Researcher: A loop phenylalanine, flanked by a methionine and another phenylalanine, marks the site on this target, a DUF2147 domain-containing protein from Gammaproteobacteria.

The target sequence is: MKMPLISTSLSVLCGLLLLTTAQAADPHSPVGQWKTIDDKSGKPKSIVQITEDNGILTGKIVELLEGAAEKTCSKCEGNLQDKPLVGMRILWDLKKDGDEWIDGKIFNPADGGTYTSKAKLSSNGKTLEVTGKWMFFSKQQQWQRVN

The starting antibody Fv is: VH: EVQLQESGPSLVKPSQTLSLTCSVTGDSVTSGIWSWIRKFPGNKLEYMGYILYDGETNYHPSLKSRISITRDTSKNQYYLQLNSVTTEDTATYYCASVRKPVWGAGTTVTVSS VL: DIVLTQSPATLSVTPGDSVSLSCRASQSVDDDLHWYQQKSHESPRLLIKYASTRLSGIPSRFSGSGSGTDFTLSINSVETEDFGMYFCQQSQTSSATFGGGTKLEIK

Computed backbone of the complex, before any changes:
């Protein structure tokens, strides 16, 4: 009798399919994967995975690309010193406020600095404007949604 | 713990270049954001520009044609150069760490014949 | 450039008074507005960042409020060491600007 094993396998596949389609289908959410660009070279630097838990966004580097200057964090302090950039949390605590996500933090491994962050999604959902701020310093990046 | 100290001339003649040094202790100029601000007679403050950890600079648009901010990482210093000064550049000049934040004590520069 | 207008230019008070200093921006700066104190012969000291966040070591009698274009620095029960200049500064753009200042003086 092989029929019970087939039923359990179908339930698992159904759950996995729902997770993948839900993330890809929401142009109004920053959840998903985003390509970042190195400002100096103009080349793709990393893929950042944004996830949501209880309305709060977190972003982690999941892949380094051609424009990445380092694979580890030479400028990090404490327990993050020289740790791999892949898997590192660089965006957190973003909370939805209208059509923006605000009051978050972004970590820049290149200088070891944490900045106050906000994010704004383009109307078509394909571009995420990520801003890091500290006093009279402000820098914006345009992240591109991965397909 | 982080300290910044400005140094340079107190008197500069019109049309010359004003050059100031900021010496940093307790932190590295290769980490963070380092700025110059000036205060005119009459208490008007003006942001001049900054230099990032990687050497990238940002300048106030009104100064962009005559300002340069540079650094020497081996000396842990960063510099202000302001070309073609006039008497209207007479001010107290401050260097400041943006993220800490910490300001130097300031140095007064008079531009006069 | 974003113009910051501080009022009043001078505020004369007796120690123990509570006061409010105004900063108005020519266009919205969201919460990217900061307050500095500069006493005579001292460098500026950051009191409040992002409209309302007091820095560590700043007395609780200082507080900030506002967003967009209208901002207030409040000092509850002014002390003798509080006299000096107060500046607002915006960081909404990379071309940061300062207000003209309010002088807080005795009497």
């Amino acid at each position: 009798m092989k029929m019970p094993l087939i039923s359990t396998s179908l339930s698992v596949l159904c759950g996995l399919l729902l997770l993948t389609t839900a993330q890809a289908a929401d142009p109004h959410s920053p959840v998903g994967q985003w390509k970042t660009i190195d400002d100096k070279s103009g080349k793709p630097k990393s893929i950042v995975q944004i996830t949501e838990d209880n309305g709060i966004l977190t972003g982690k580097i999941v892949e380094l690309l051609e424009g990445a200057a380092e694979k580890t964090c030479s400028k990090c302090e404490g327990n993050l010193q020289d740790k791999p950039l892949v898997g590192m949390r660089i965006l957190w605590d973003l909370k939805k406020d209208g059509d923006e996500w605000i009051d978050g933090k972004i970590f820049n491994p290149a200088d070891g600095g944490t900045y106050t962050s906000k994010a704004k999604l383009s109307s078509n959902g394909k571009t995420l404007e990520v801003t890091g701020k500290w006093m009279f310093f402000s820098k914006q990046q345009q992240w591109q949604r991965v397909n | 713990e982080v300290q910044l100290q400005e140094s340079g001339p107190s008197l500069v003649k019109p049309s010359q270049t004003l050059s100031l040094t900021c010496s940093v202790t307790g932190d590295s100029v290769t980490s963070g954001i380092w700025s110059w601000i000036r205060k005119f007679p009459g208490n008007k403050l003006e942001y001049m520009g900054y230099i990032l950890y990687d050497g990238e600079t940002n300048y106030h648009p009104s100064l962009k044609s005559r300002i340069s901010i540079t650094r020497d990482t081996s000396k842990n210093q960063y510099y202000l150069q302001l070309n073609s000064v006039t008497t209207e550049d007479t001010a107290t000049y401050y260097c400041a760490s943006v993220r800490k934040p910490v300001w130097g004590a300031g140095t007064t520069v008079t531009v006069s014949s | 450039d974003i113009v910051l207008t501080q009022s009043p230019a001078t505020l004369s008070v007796t120690p123990g008074d509570s006061v409010s200093l105004s900063c108005r921006a020519s266009q919205s700066v969201d919460d990217d507005l900061h307050w500095y104190q500069q006493k005579s012969h001292e460098s500026p000291r950051l009191l409040i960042k992002y409209a309302s966040t007091r820095l560590s070591g700043i007395p609780s009698r200082f507080s900030g409020s506002g967003s967009g274009t209208d901002f207030t620095l409040s000092i509850n029960s002014v002390e003798t060491e509080d006299f000096g200049m107060y500046f607002c500064q915006q960081s909404q753009t990379s071309s940061a600007t300062f207000g003209g200042g309010t002088k807080l003086e005795i009497k």

Modeller: Every structure and outcome here is computed, and none comes from an assay. H: and L: mark the binder's heavy and light chains, and target residues have no prefix. Numbering runs sequentially along each chain.

Researcher: H:S31 hydrogen-bonds to the D111 backbone, H:S35 touches F136, H:Y50 rests on F137, and L:Y50 bonds to the K133 and M135 backbones. What happens to affinity with H:S31M, H:S35K, H:Y50L and L:Y50F?

Modeller: Predicted affinity falls sharply, so the starting design stays. No reliable pose emerges. Burying lysine beside F136 or removing the L:Y50 hydroxyl could be costly, but neither is isolated.

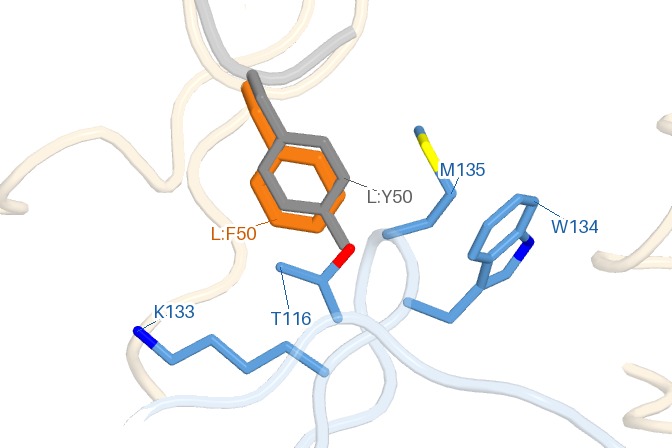
L:Y50F on the starting pose, with the old side chain gray, the new one orange, and target residues T116, K133, W134 and M135 blue. The close-ups each come from a single predicted structure, whose polar contacts are dashed; some don't hold up in repeat predictions, and the text doesn't count them.

Researcher: Does H:S31R alone, replacing the serine bonded to D111, weaken or strengthen the association?

Modeller: It strengthens the predicted association and becomes the best design so far. Arginine reaches E77 to form a salt bridge, which probably outweighs the acidic H:D27 now sitting near that glutamate.

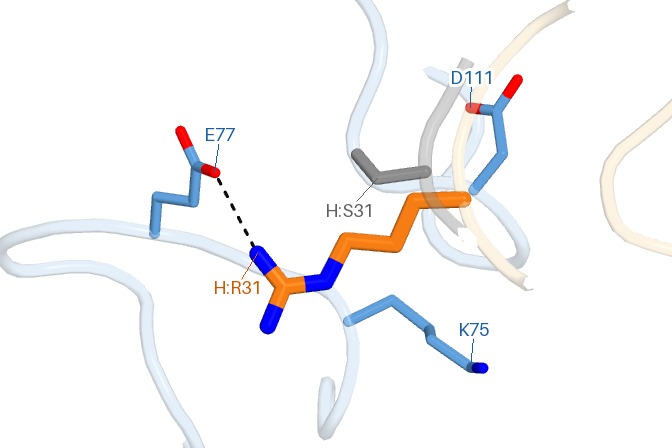
H:S31R with target residues K75, E77 and D111.

Researcher: H:S35 touches F136, L:K49 grazes W134 and M135, and L:S91 lies against M135 and F136, hydrogen-bonding with K133 and M135. Would H:S35Q, L:K49V and L:S91W make it bind any differently?

Modeller: Yes, far more weakly in the prediction, and the mutant cannot be placed with confidence. Larger side chains may crowd F136, though the blame cannot be divided.

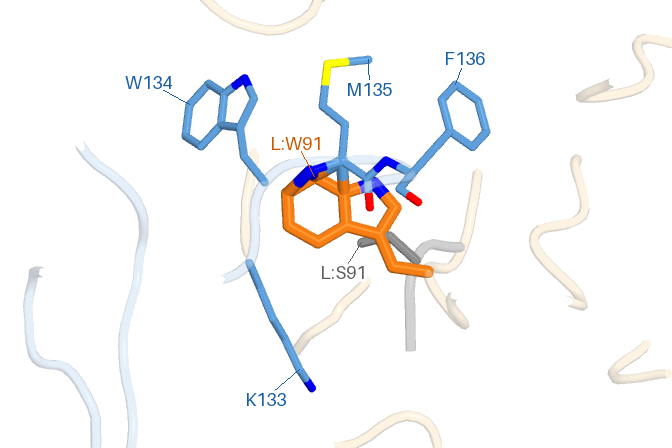
L:S91W with target residues K133, W134, M135 and F136.

Researcher: What happens to affinity with H:L52Y, L:V29I, L:S91T and L:S94T? H:L52 rests on F137, L:V29 has no stable contact, L:S91 meets K133, M135 and F136, and L:S94 brushes F136.

Modeller: Computed affinity rises, and all four carry forward. H:Y52 hydrogen-bonds to N108, D111 and Y115 while lying against F137 and K139. L:T91 keeps serine's contacts, and the other two make no lasting contact. Tyrosine's ring and hydroxyl plausibly suit this partly polar patch, but the gain belongs to the group.

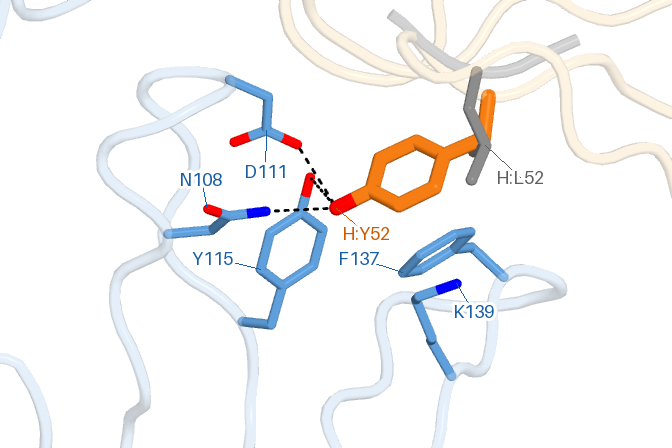
H:L52Y with target residues N108, D111, Y115, F137 and K139.

Researcher: Does H:Y52R, replacing that tyrosine bonded to N108, D111 and Y115, weaken or strengthen the association?

Modeller: It greatly weakens the modelled association. Arginine still touches F137, but loses those bonds and puts positive charge near K139, whose salt bridge with H:D54 disappears. Repulsion and poorer fit probably both contribute.

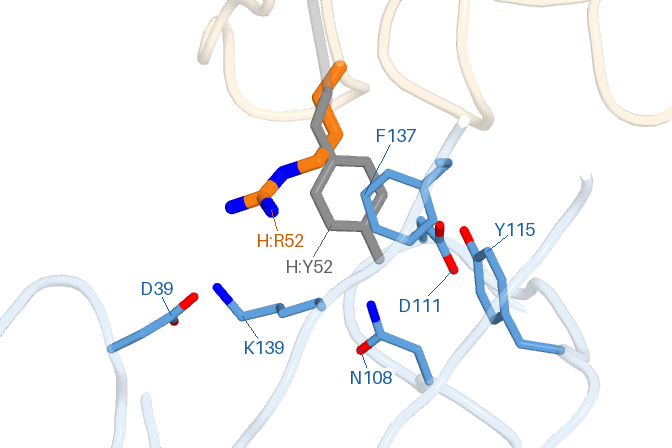
H:Y52R with target residues N108, D111, Y115, F137 and K139.

Researcher: Would H:Y52R together with H:T30S and L:Y50S bind differently from the best design so far? Alongside H:Y52's network, H:T30's backbone bonds to K75, and L:Y50 touches M135 and bonds to its backbone.

Modeller: Yes, it is expected to bind much more weakly. H:R52 again sits near K139, which loses its bridges to H:D54 and H:E56. H:S30 only skims K75, and L:S50 has no steady partner. The arginine may be enough to explain the drop.

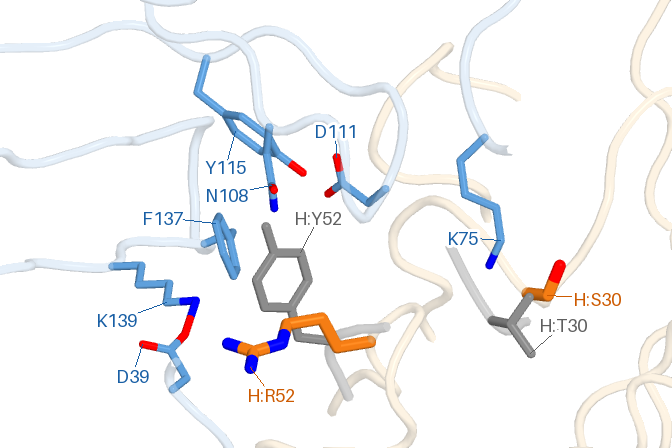
H:Y52R and H:T30S with target residues K75, D111, F137 and K139.

Researcher: H:E56 forms a salt bridge with K139, H:R99 now just grazes G113, and H:P101 makes no stable contact. What happens to affinity with H:E56D, H:R99N and H:P101L?

Modeller: Predicted affinity rises, making this the best design so far. H:D56 pairs with K40, H:N99 hydrogen-bonds to Y115, and H:L101 covers W134 and M135. Together these additions seem to outweigh H:Y52 losing its bonds to N108 and Y115.

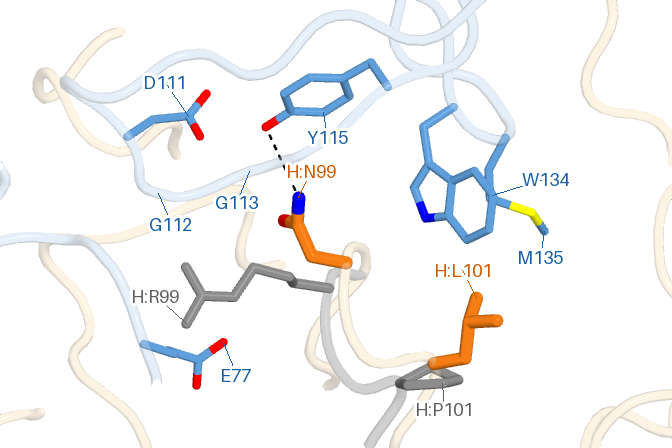
H:R99N and H:P101L with target residues G113, Y115, W134 and M135.

Researcher: Does combining H:R31H, H:I33V, H:D56G and H:L101T weaken or strengthen the association? H:R31 engages K75, E77 and D111, H:I33 touches Y115 and F137, H:D56 pairs with K40, and H:L101 covers W134 and M135.

Modeller: It weakens the computed association severely. H:H31 keeps only K75 and H:V33 only F137, while H:G56 and H:T101 lose steady contact. Giving up salt bridges and hydrophobic cover at once is the likely cause.

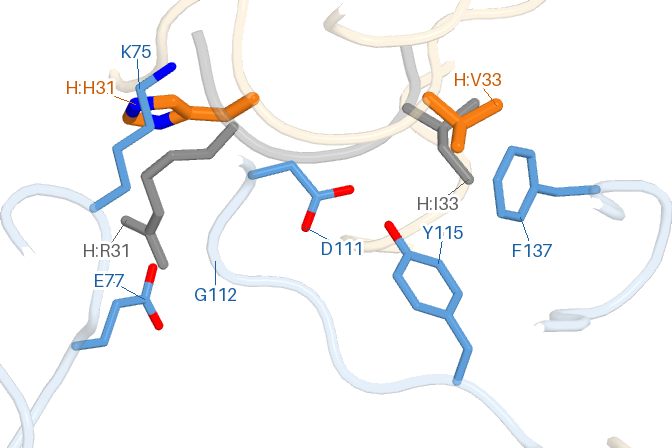
H:R31H and H:I33V with target residues K75, E77, Y115 and F137.

Researcher: Would H:T30W, H:R31W, H:Y52M and H:Y53R change binding? H:T30 bonds to K75, H:R31 bridges to E77, H:Y52 meets D111, F137 and K139, and H:Y53 lies on A110 and D111.

Modeller: Yes, predicted binding is far weaker, with no trustworthy pose to inspect. Losing the polar partners of E77 and D111 may contribute, as may the bulk of adjacent tryptophans.

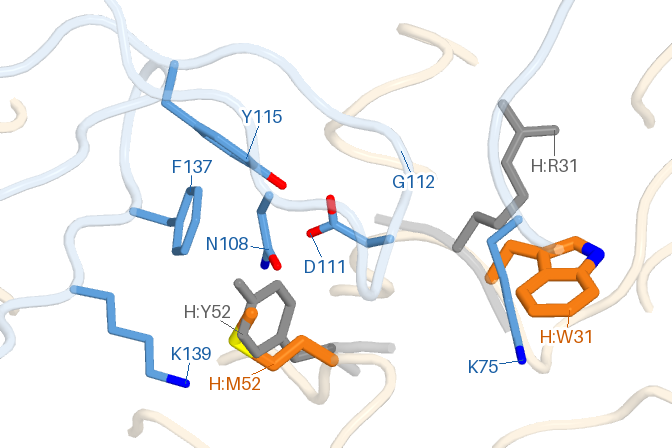
H:Y52M and H:R31W with target residues K75, D111, F137 and K139.

Researcher: L:T91 sits against M135 and F136, and its backbone bonds to K133. What happens to affinity with L:T91I?

Modeller: Modelled affinity falls. Isoleucine still touches M135 and F136, but the K133 bond goes, H:I33 leaves Y115, and H:L101 leaves M135. The extra bulk may nudge the interface out of place.

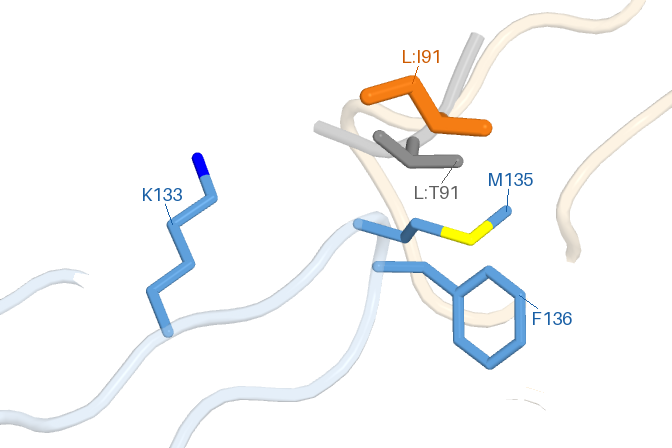
L:T91I with target residues K133, M135 and F136.

Researcher: Does a mutant with H:Y53L, H:D56E, L:Y50I and L:T91W weaken or strengthen the association? H:Y53 touches A110 and D111, H:D56 pairs with K40, L:Y50 meets W134 and the M135 backbone, and L:T91 meets K133, M135 and F136.

Modeller: It greatly weakens the predicted association, and the pose is uncertain. Tryptophan at L:91 again accompanies a large loss, which suggests crowding without proving it.

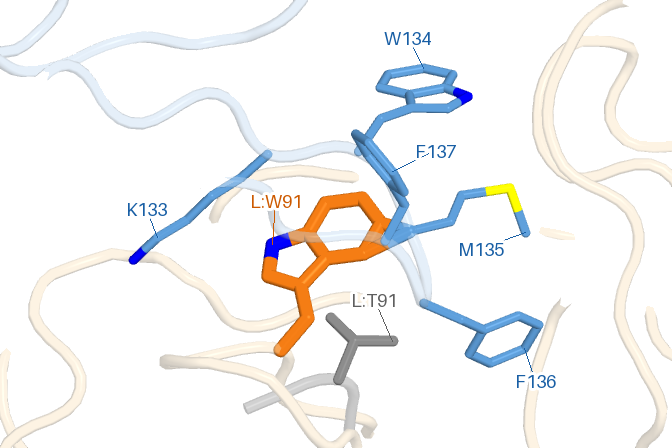
L:T91W with target residues K133 through F137.

Researcher: Would H:R31S, removing the arginine that engages K75, E77 and D111, make it bind any differently?

Modeller: Yes, more weakly by prediction. Serine only brushes K75 and D111, and the E77 bridge is gone. This supports the idea that the position benefits from reach and positive charge.

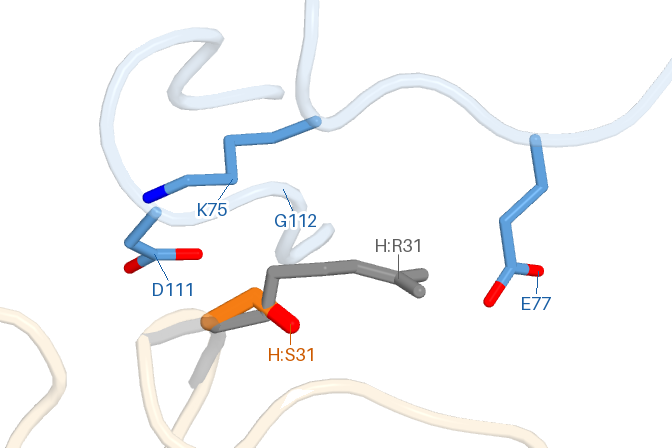
H:R31S with target residues K75, E77, D111 and G112.

Researcher: L:H34 rests against M135. What happens to affinity with L:H34Y?

Modeller: Computed affinity holds about steady, so histidine stays. Tyrosine touches both W134 and M135, but M135 loses its contacts with H:V98 and H:L101 and its bond to L:Y50. Gains and losses appear to cancel.

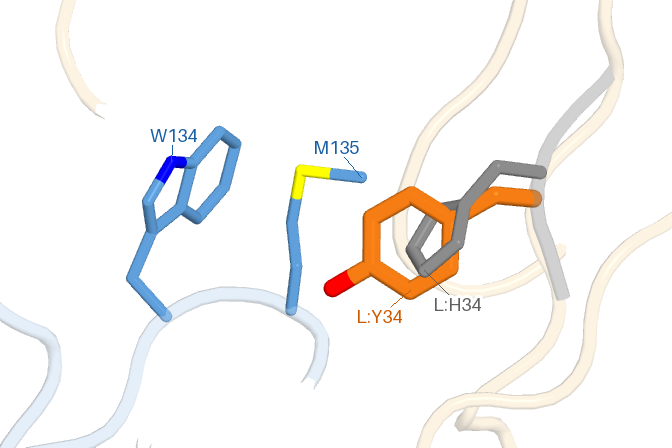
L:H34Y with target residues W134 and M135.

Researcher: Does H:I33V alone, shortening the side chain against Y115 and F137, weaken or strengthen the association?

Modeller: It does essentially neither in the prediction, and isoleucine stays. Valine keeps F137 and loses Y115, while H:Y52 regains its N108 bond. This substitution alone therefore seems unlikely to explain the large loss in the earlier mutant containing it.

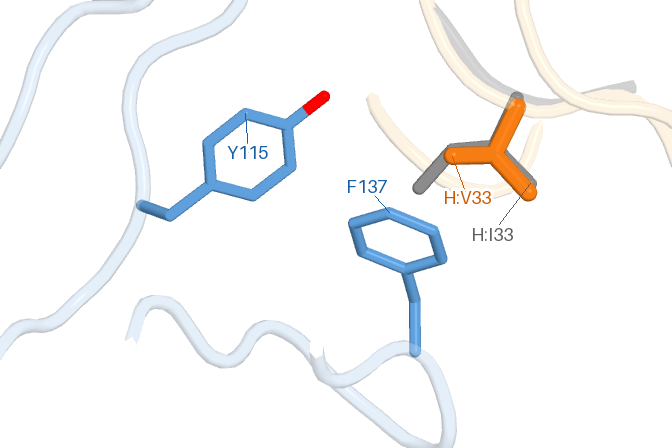
H:I33V with target residues Y115 and F137.

Researcher: Would H:I33F, H:D56I and L:T91E change binding? H:I33 touches Y115 and F137, H:D56 pairs with K40, and L:T91 meets K133, M135 and F136.

Modeller: Yes, binding is expected to be much weaker. H:F33 keeps both aromatic neighbours, but H:I56 loses K40. L:E91 contacts W134 and M135, leaving K133 and F136. The missing salt bridge and a charge in hydrophobic surroundings are both plausible causes.

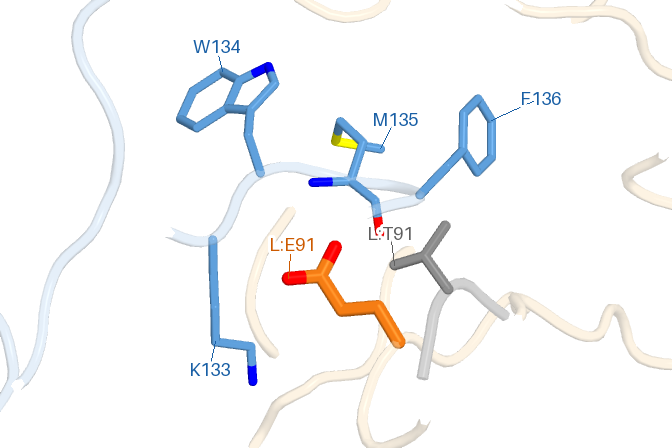
L:T91E with target residues K133, W134, M135 and F136.

Researcher: Which design is best overall?

Modeller: The one carrying H:S31R, H:L52Y, H:E56D, H:R99N, H:P101L, L:V29I, L:S91T and L:S94T. It is predicted to bind far better than the start, with a confidently modelled interface.

Its sequence is: VH: EVQLQESGPSLVKPSQTLSLTCSVTGDSVTRGIWSWIRKFPGNKLEYMGYIYYDGDTNYHPSLKSRISITRDTSKNQYYLQLNSVTTEDTATYYCASVNKLVWGAGTTVTVSS VL: DIVLTQSPATLSVTPGDSVSLSCRASQSIDDDLHWYQQKSHESPRLLIKYASTRLSGIPSRFSGSGSGTDFTLSINSVETEDFGMYFCQQTQTTSATFGGGTKLEIK

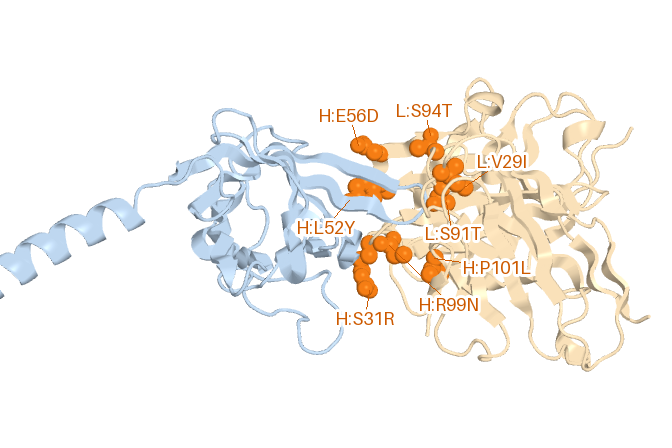
The whole final complex, with the target pale blue, the binder pale orange, and side chains that differ from the start as orange spheres.

Researcher: What does this target want from a binder?

Modeller: The predictions favor hydrophobic and aromatic cover for W134 through F137, supplied here by residues including H:Y47, H:Y50, H:V98, H:L101 and L:Y50. Isoleucine or valine serves at H:33, and histidine or tyrosine at L:34. Beside M135 and F136, they favor a small serine or threonine at L:91.

Around that core, single substitutions support arginine at H:31, reaching E77, and tyrosine over arginine at H:52, between D111 and F137. An acid at H:56 for the nearby lysines and asparagine at H:99 for Y115 also look useful, though, like H:L101, they are supported only in combinations.

The predictions argue against positive charge beside K139, extra bulk at L:91, and giving up the outer salt bridges. Less certainly, they disfavor long polar or charged side chains beside F136 and replacing the tyrosine at L:50.